The target was a bacterial sulfurtransferase.

Target sequence: MLALLLLVLAAPACGQSSPPIAASGTAYRPDQYPNGRFLVNVDWLAAHLDDPSIRIIDLSPLADYRSGHIPGASHAWWQDTIEIHNDTYGMLVNEEGRAKLIREAGITPDTTVVLYDASGGRFAARFLWVLNAIGFDHAAILNGGRQAWQAAGHAFVRDTPAIAPGTLEQRLNYDVLISADTLREHLHDASIAIVDSRTPEEQHETWFDKLRIGRIPGAVTIPATELVQAGSVPYYADPQQLRQRFIDNGITPEKTVVVYGQHGTLAAQTYVVLRLLGYPSVKVYDGSWAEWGARDDLPIEPLPGQAGAGKGG

Starting binder sequence: DEEKDQRRVAIQEIFMLAERVADGDEEAEEKLEEAIKEFIERGFGTPKELIEEMKEEGGPVEVVKRILRK

The two are predicted to dock like this:
């Protein structure tokens, strides 16, 4: 007589969000992502340090760079990717500022750019998005950044390389940009998905009493900080779990995905992840909440759990 | 009104400069000193108020404190 023992699996409570993405400590390979050309791992970079076509750019604080950096890396200021424009913090830097970034980083049409930081990849992602926005797509992020290089036991150096001025001609790529006015026109377009990349803390910041509390109508909140692994080395998360997180929230590859944050830096991280996942149409709303939250003519919706405010507009 | 708008512009500039200084931009330090001096001289706020607002917005408070002690 066979006794069947039924294991009762507890169903997740109704109304629970997607499970947290596991922090395995694994450096997933670029070929495990549908579009891994935007990512390199430490062993690949260590094997290519002598390739003259590769420019390595360190977006860490200058003191960290001076204490030791990846051989051949030059320093860049992530702050040079932004400006205050029309009283809005964090806007894409103007044409002159973009030319300065290109010149100082030594970027040519034949360059392969490898970007890293010490801050979970968010500044590397911002710089990568700026390069894509000016028509340059030969850039990749070092997975796990400075921490991954250190954890692998690779050498740091202190020599500052001599960098010949970059010659890349910029050409704005409107496939990766969207304005507030254009986004407003499409708020009810079922082919558009909107991702709020802000953390809960950022969603309540008023930026010196300037910003309303809320989010863009129809947006889904997926904090950009959750797209990298927790732990000592901030590797990008499991590509299958990342895809499931977006799909479970209605962020699907057949849509145009608009990403925004408090200002542009965290939105660029979500942009990079969606590109790694092979989403063909991803745009950064660079004005982000710094613009939308300050413009009284733009509609908002209340944050989840915000009592009574903003309902029905 | 116009004075509140001018105050918000000034404090955003201080925030942006302070972030550069926190990352080690020595050239931004003189600009940050001038921006903080002007903020106080124009009556936009006290040193204590500036520190509190920077803290509330996640700014680099220790950089601003160091400049204020000059």
């Amino acid at each position: 007589m066979l006794a069947l023992l039924l294991l009762v699996l507890a169903a997740p409570a109704c109304g629970q969000s997607s499970p947290p993405i596991a922090a395995s400590g694994t450096a997933y390979r670029p070929d495990q992502y549908p579009n891994g050309r935007f990512l390199v791992n430490v062993d690949w970079l260590a094997a290519h340090l002598d390739d003259p076509s590769i420019r390595i750019i360190d977006l860490s604080p200058l003191a960290d760079y001076r204490s030791g950096h990846i051989p051949g890396a030059s320093h860049a200021w992530w702050q040079d990717t932004i400006e205050i424009h029309n009283d809005t913090y964090g806007m894409l830097v103007n044409e002159e500022g973009r030319a300065k970034l290109i010149r100082e980083a030594g970027i040519t049409p034949d360059t392969t750019v490898v970007l890293y930081d010490a801050s979970g990849g968010r500044f590397a992602a911002r710089f990568l998005w700026v390069l894509n926005a000016i028509g340059f797509d030969h850039a990749a992020i070092l997975n796990g950044g400075r921490q991954a290089w250190q954890a692998a036991g690779h050498a740091f150096v202190r020599d500052t390389p001599a960098i010949a001025p970059g010659t890349l001609e910029q050409r704005l790529n409107y496939d990766v940009l969207i304005s507030a006015d254009t986004l407003r026109e499409h708020l009810h377009d079922a082919s558009i998905a909107i991702v709020d990349s802000r953390t809960p803390e950022e969603q309540h910041e008023t930026w010196f009493d300037k910003l309303r509390i809320g989010r863009i109508p129809g947006a889904v909140t997926i904090p950009a900080t959750e797209l990298v692994q927790a732990g000592s080395v901030p590797y990008y998360a499991d590509p299958q779990q990342l895809r499931q997180r977006f799909i479970d929230n209605g962020i699907t590859p057949e849509k145009t995905v608009v990403v925004y944050g408090q200002h542009g830096t965290l939105a660029a991280q979500t942009y990079v992840v969606l590109r790694l996942l092979g989403y063909p149409s991803v745009k950064v709303y660079d004005g982000s909440w710094a613009e939308w939250g300050a413009r009284d003519d733009l509609p908002i919706e209340p944050l989840p759990g915000q009592a009574g405010a903003g309902k029905g507009g | 009104d116009e004075e509140k708008d001018q105050r918000r512009v000034a404090i955003q500039e201080i925030f942006m400069l302070a972030e550069r200084v926190a990352d080690g931009d020595e050239e931004a330090e003189e600009k940050l000193e001038e921006a903080i001096k002007e903020f106080i001289e124009r009556g936009f706020g006290t040193p204590k108020e500036l520190i509190e607002e920077m803290k509330e917005e996640g700014g680099p408070v220790e950089v601003v404190k160091r400049i204020l002690r000059k």

All structures and binding effects described here were inferred by computation, and none was observed in an experiment.

In the first round, introducing E13M/F15I into the binder sharply lowered its predicted affinity for the target. Both positions lay on helix 1. In the parent, Glu13 only grazed the target's Ile84, whereas Phe15 rested against the target's aromatic Tyr89, Trp207 and Phe208. The variant could not be placed reliably on the target, so its contacts were unknown. A short, branched isoleucine would cover those rings less fully than a phenyl group, which made F15I the likelier cause, but neither replacement was tried alone. The starting design remained the parent.

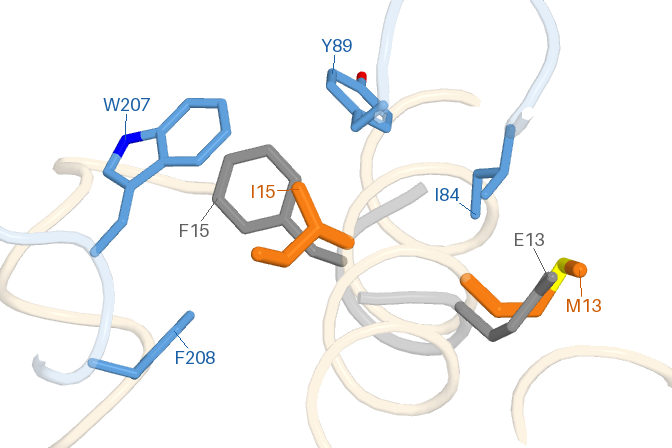
E13M/F15I is shown with the target's Ile84, Tyr89, Trp207 and Phe208, with old side chains in gray, new ones in orange and target residues in blue. Only one of the repeated predictions is pictured each time, with dashes for its possible hydrogen bonds; the text follows the consensus of the predictions, so the two can differ.

Once I11Y was introduced in round two, the modelled interaction weakened greatly. The binder's Ile11, on helix 1, had made a hydrophobic contact with the target's Phe208. No dependable complex emerged with tyrosine there. An aromatic ring is ordinarily a reasonable partner for phenylalanine, and the parent's contacts did not explain so large a loss. The replacement was not kept in this round.

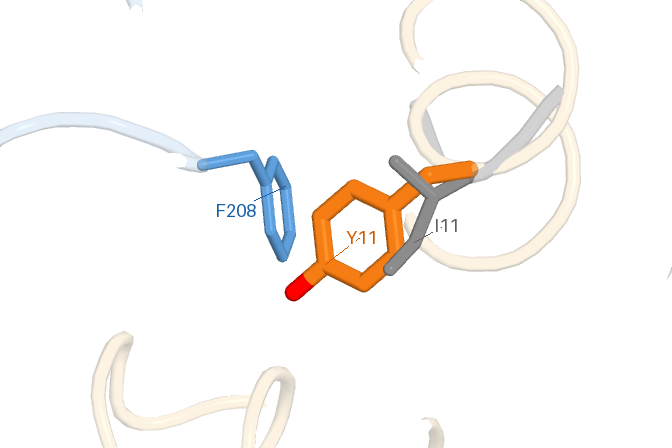
I11Y is shown beside the target's Phe208, with the variant laid onto the parent's pose.

In round three, E19L made the binder bind worse in the prediction. Glu19 of helix 1 had lain against the target's Trp78, with a hydrogen bond to its Tyr89 and a backbone hydrogen bond to its Gln79. The variant's position on the target was uncertain. Leucine can pack against a tryptophan, but its side chain cannot hydrogen-bond to a tyrosine, so the loss of a polar tip may have been the cost. The parent kept Glu19.

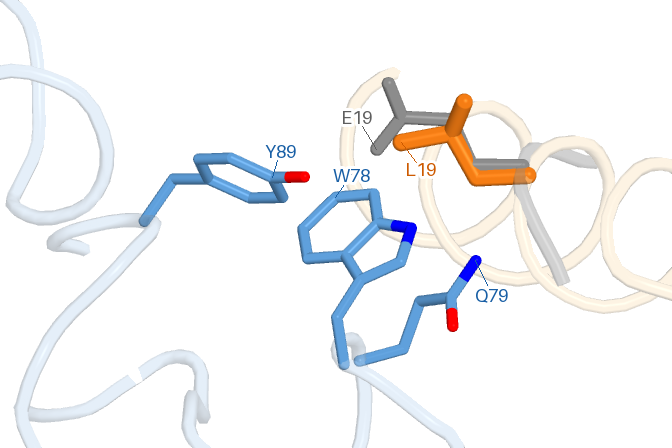
E19L is overlaid on the parent's pose among the target's Trp78, Gln79 and Tyr89.

The D25A variant of round four was predicted to bind much less strongly. The binder's Asp25 sat in the loop after helix 1 and leaned on the target's Trp77. With alanine there, the prediction settled on no trustworthy arrangement of the two proteins. Cutting the side chain back to a methyl group may have removed that contact or unsettled the loop, since carboxylates often help to hold turns in shape. The replacement was dropped.

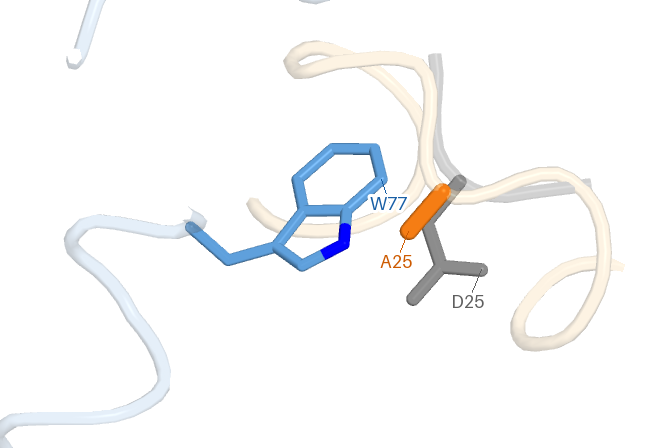
D25A is shown next to the target's Trp77, superimposed on the parent's pose.

In round five, M54V left the binder with a looser predicted hold on the target. Met54, on helix 3, had only brushed the target's Phe208, too light a contact to account for the result, and the variant had no well-defined binding mode. Valine is shorter than methionine and less comfortable in a helix, so the harm could have been to the binder's own packing. The parent was unchanged.

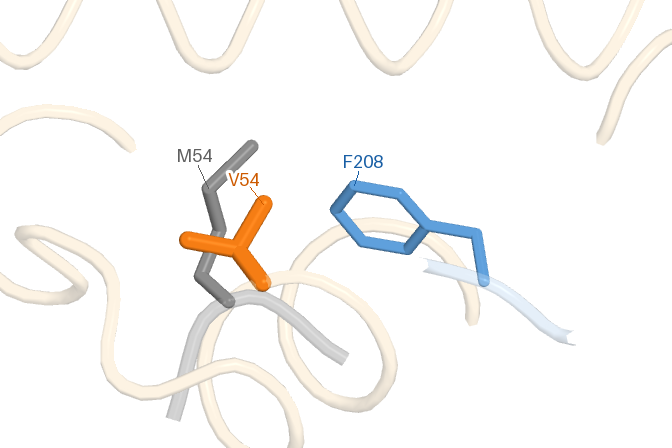
M54V is shown with the target's Phe208.

Round six combined I11V/Q12W, which, from what the model said, greatly diminished binding. Both helix 1 residues had touched the target's Phe208, and Gln12 had also hydrogen-bonded to the target's Asp87. The new contacts could not be read with confidence. Valine offered less hydrophobic surface, while tryptophan put a bulky ring where a slender amide had been. Either could have been responsible, and neither was carried forward.

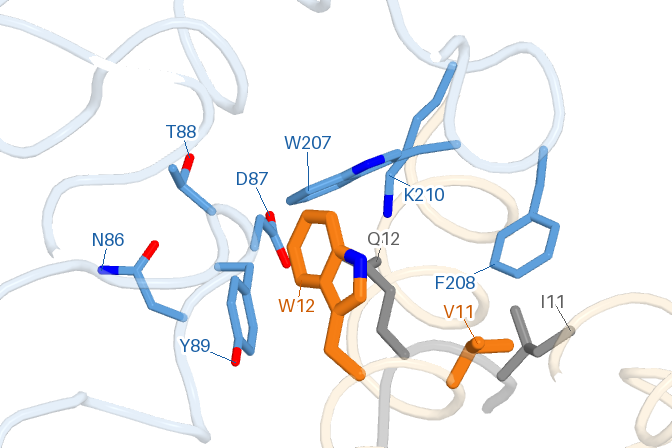
I11V/Q12W is shown among target residues including Asp87, Tyr89, Trp207, Phe208 and Lys210.

Introducing D5R in round seven raised the binder's predicted affinity. Asp5, near the start of helix 1, had made no lasting contact with the target. Arg5 just reached the target's Asp87, and the binder's Gln12 gained a hydrogen bond to the backbone of that same residue. The arginine's contact was light, but exchanging a negative charge for a long, positive side chain near an aspartate plausibly improved the local electrostatics. The D5R variant became the parent.

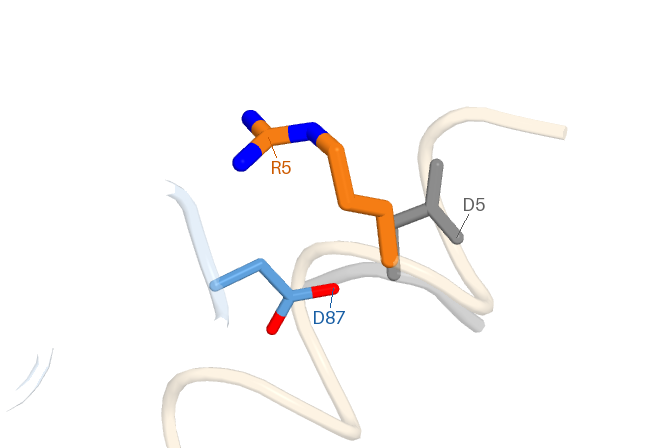
D5R is shown with the target's Asp87.

Once D23E was introduced in round eight, the computed interaction weakened severely. Asp23, at the end of helix 1, had fitted against the target's Pro61 and Trp77, hydrogen-bonded to its Trp78 and Gln79, and paired backbone to backbone with its Leu62. Glu23 retained all of this except the Trp77 contact. Elsewhere, the binder's Glu19 lost its backbone hydrogen bond to the target's Gln79 and the binder's Gln12 lost a hydrogen bond to the target's Asp87, although Arg5 of the binder formed a salt bridge with that aspartate. The extra methylene may have been too long for a closely fitted site and shifted the helix. The parent kept Asp23.

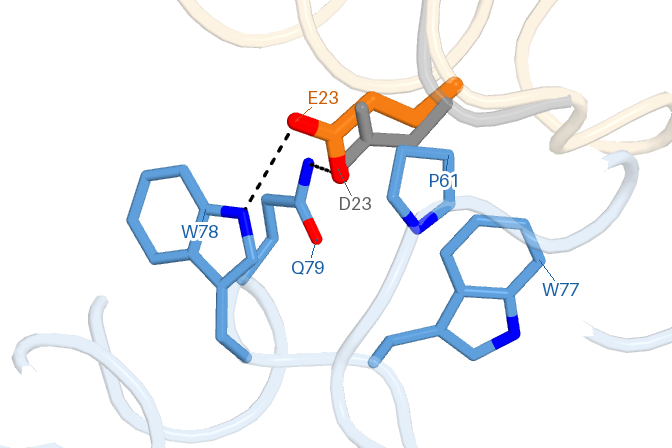
D23E is shown among the target's Pro61, Trp77, Trp78 and Gln79.

The E57F variant of round nine was expected to bind about as strongly as the parent. Glu57, on helix 3, had packed against the target's Trp207 and Phe208 and hydrogen-bonded to their backbone, but lay near the like charge of the target's Glu205. Phe57 kept the packing and gave up both the hydrogen bonds and the repulsion, effects that may have cancelled. The binder's Gln12 also traded the target's Trp207 for its Tyr89 and Lys210, and the binder's Phe15 lost contact with that tryptophan. The replacement was not adopted.

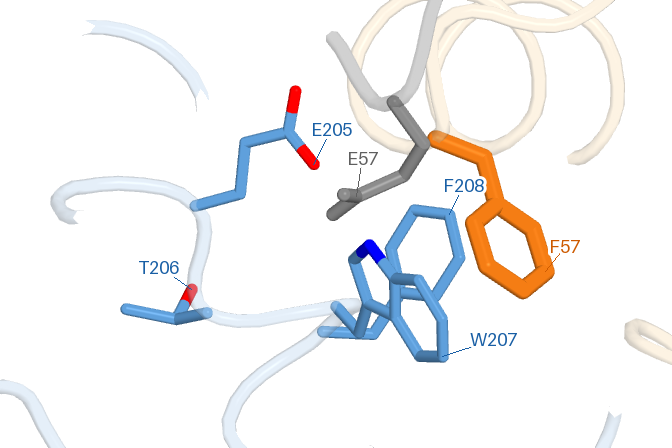
E57F is shown beside the target's Glu205, Thr206, Trp207 and Phe208.

In round ten, E19A/D25E left the binder binding far less tightly in the model. No credible complex was obtained. Alanine removed most of the helix 1 side chain that had met the target's Trp78 and Tyr89, while glutamate lengthened the loop residue beside the target's Trp77. This round alone could not separate the two effects, and the pair was discarded.

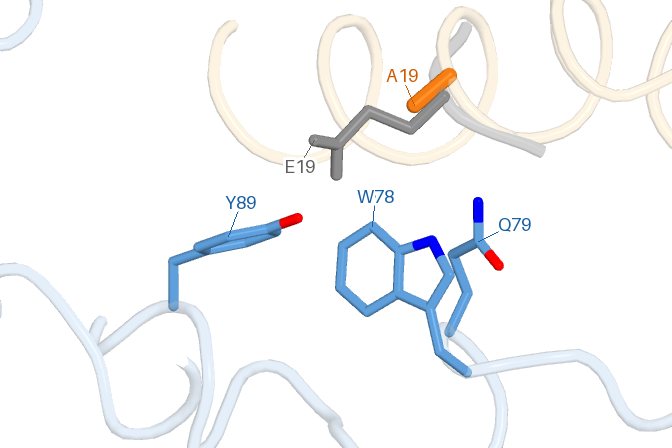
E19A is shown with the target's Trp78, Gln79 and Tyr89.

Round eleven tried D25E alone, and according to the model it likely had little effect on binding. The binder's Glu25 rested on the target's Trp77 as Asp25 had. The loop therefore appeared to accept either acidic side chain, though not alanine. The result also pointed to E19A as the damaging half of the previous pair, in line with the poor showing of leucine at that position. The parent still carried only D5R.

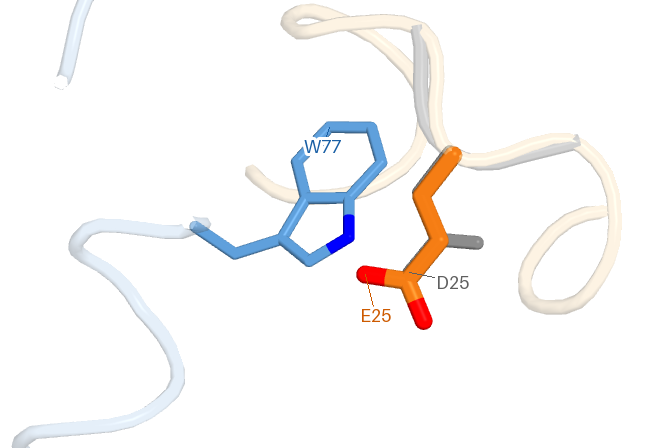
D25E is shown next to the target's Trp77.

Introducing E57R in round twelve lowered the predicted affinity. The binder's Arg57 still lay against the target's Trp207 and Phe208, but it lost the hydrogen bonds to their backbone and formed no salt bridge with the target's Glu205. The binder's Gln12 let go of the target's Trp207 and lost a hydrogen bond to its Asp87, while gaining one to the backbone of its Tyr89. A new salt bridge from the binder's Arg5 to the target's Asp87 evidently did not compensate. Phenylalanine had given up the same backbone bonds without penalty, so arginine's length or charge may have been the difficulty. The parent kept Glu57.

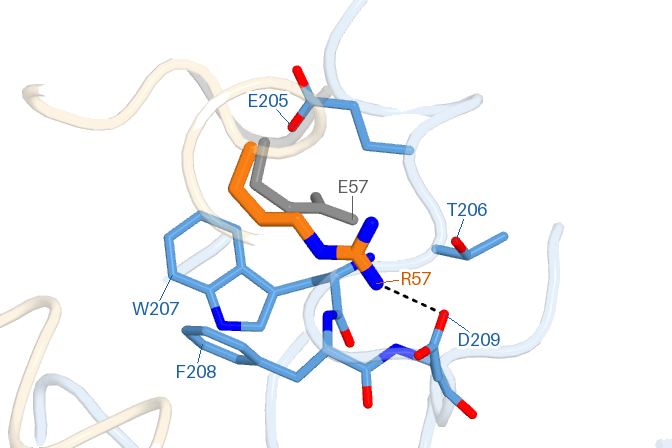
E57R is shown along the target's Glu205, Thr206, Trp207, Phe208 and Asp209.

Once I11Y/E19Q was introduced in round thirteen, the modelled interaction strengthened. On helix 1, Tyr11 reached the target's Trp207 as well as its Phe208, and Gln19 preserved the contacts with the target's Trp78, Gln79 and Tyr89 without carrying a charge. The binder's Arg5 gained a salt bridge with the target's Asp87, and the binder's Arg7 and Gln12 settled against the target's Phe208 and Tyr89, respectively. In exchange, Gln12 lost hydrogen bonds to the target's Asp87 and Trp207, and the binder's Met54 came away from the target's Phe208.

I11Y had fared very badly in round two, so wider aromatic packing was not a sufficient explanation. Tyrosine may have depended on the binder's Arg5 or Gln19, or E19Q may have supplied the gain, and no variant distinguished these possibilities. Both replacements joined D5R in the new parent.

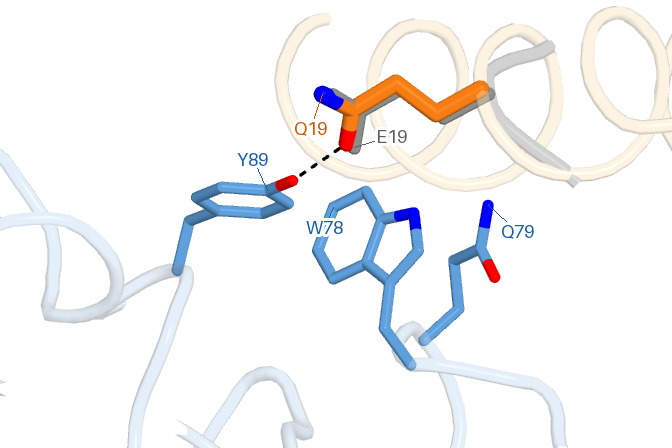
E19Q is shown among the target's Trp78, Gln79 and Tyr89.

In round fourteen, F15Q made the binder bind far worse in the prediction. Phe15 of the parent lay against the target's Tyr89 and Trp207, and the glutamine variant found no convincing place on the target. A flexible, polar amide was presumably a poor substitute for a flat, nonpolar ring among aromatic neighbours. This single replacement supported the earlier suspicion about F15I, and Phe15 was retained.

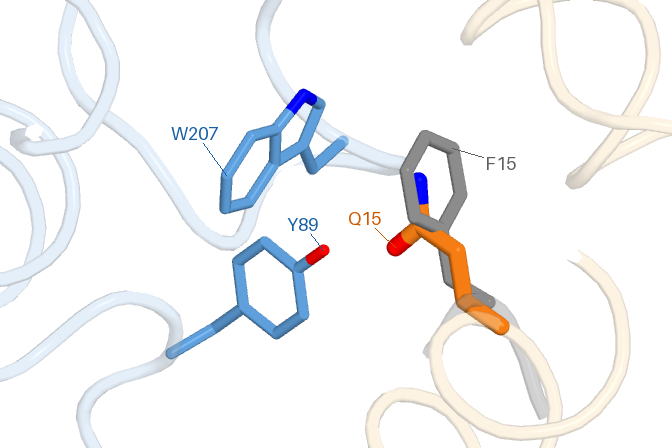
F15Q is shown with the target's Tyr89 and Trp207.

The E57N variant of round fifteen was predicted to bind more strongly. In this parent, Glu57 touched the target's Glu205 and Trp207 and hydrogen-bonded to the tryptophan's backbone. Asn57 kept the packing without the hydrogen bond, so no new contact explained the gain. A small, neutral, polar side chain may have sat more easily beside the target's acid while avoiding the bulk of phenylalanine or arginine, although those were tried on an earlier parent. The replacement was carried forward.

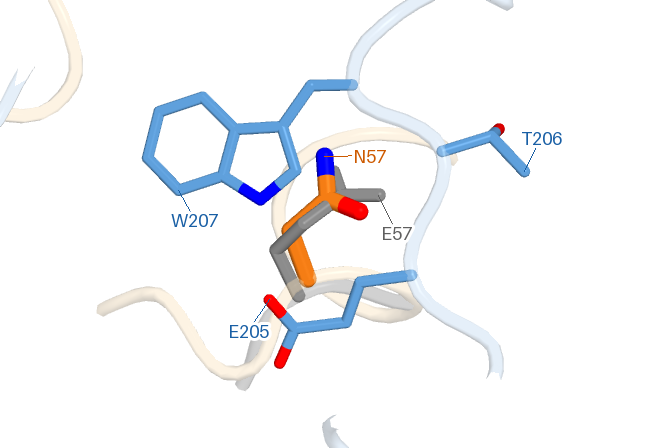
E57N is shown beside the target's Glu205, Thr206 and Trp207.

The best design overall carried D5R/I11Y/E19Q/E57N. It was predicted to bind far better than the starting design, and its interface was modelled with confidence.

Final binder sequence: DEEKRQRRVAYQEIFMLAQRVADGDEEAEEKLEEAIKEFIERGFGTPKELIEEMKENGGPVEVVKRILRK

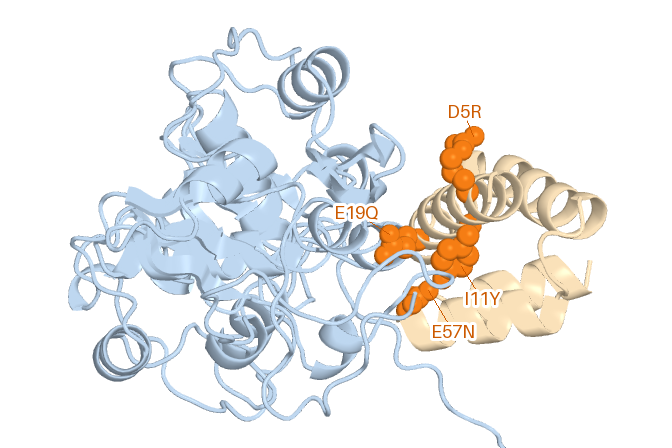
The whole final complex is shown with the target in pale blue, the binder in pale orange and the side chains changed by D5R/I11Y/E19Q/E57N as orange spheres.

Against this target, the predictions favored a binder whose helix 1 carried most of the interface around a nonpolar centre. The binder's Phe15 lay on the target's Tyr89 and Trp207, and its Met16, never varied, covered the target's Ile84 and Tyr89. Tyrosine at binder position 11 met the target's Trp207 and Phe208, but was favored only in the company of D5R and E19Q.

Around that centre, the predictions favored polar side chains of particular sizes. These were arginine at binder position 5 for the target's Asp87, glutamine at 12 near the target's Asp87, Tyr89 and Lys210, and glutamine or glutamate at 19 beside the target's Trp78. Position 23 called for the short aspartate against the target's Trp77, Trp78 and Gln79, whereas position 25 accepted either acid. The binder's Arg20, salt-bridged to the target's Asp80, and its Glu53, bonded to the backbone of the target's Trp207 and Phe208, went untested. At binder position 57, asparagine was preferred next to the target's Glu205.

The predictions argued against removing the binder's ring at 15, lengthening Asp23, trimming 25 to alanine, or placing leucine or alanine at 19, valine at 54 or arginine at 57. They also disfavored I11V/Q12W, which was tried only as a pair.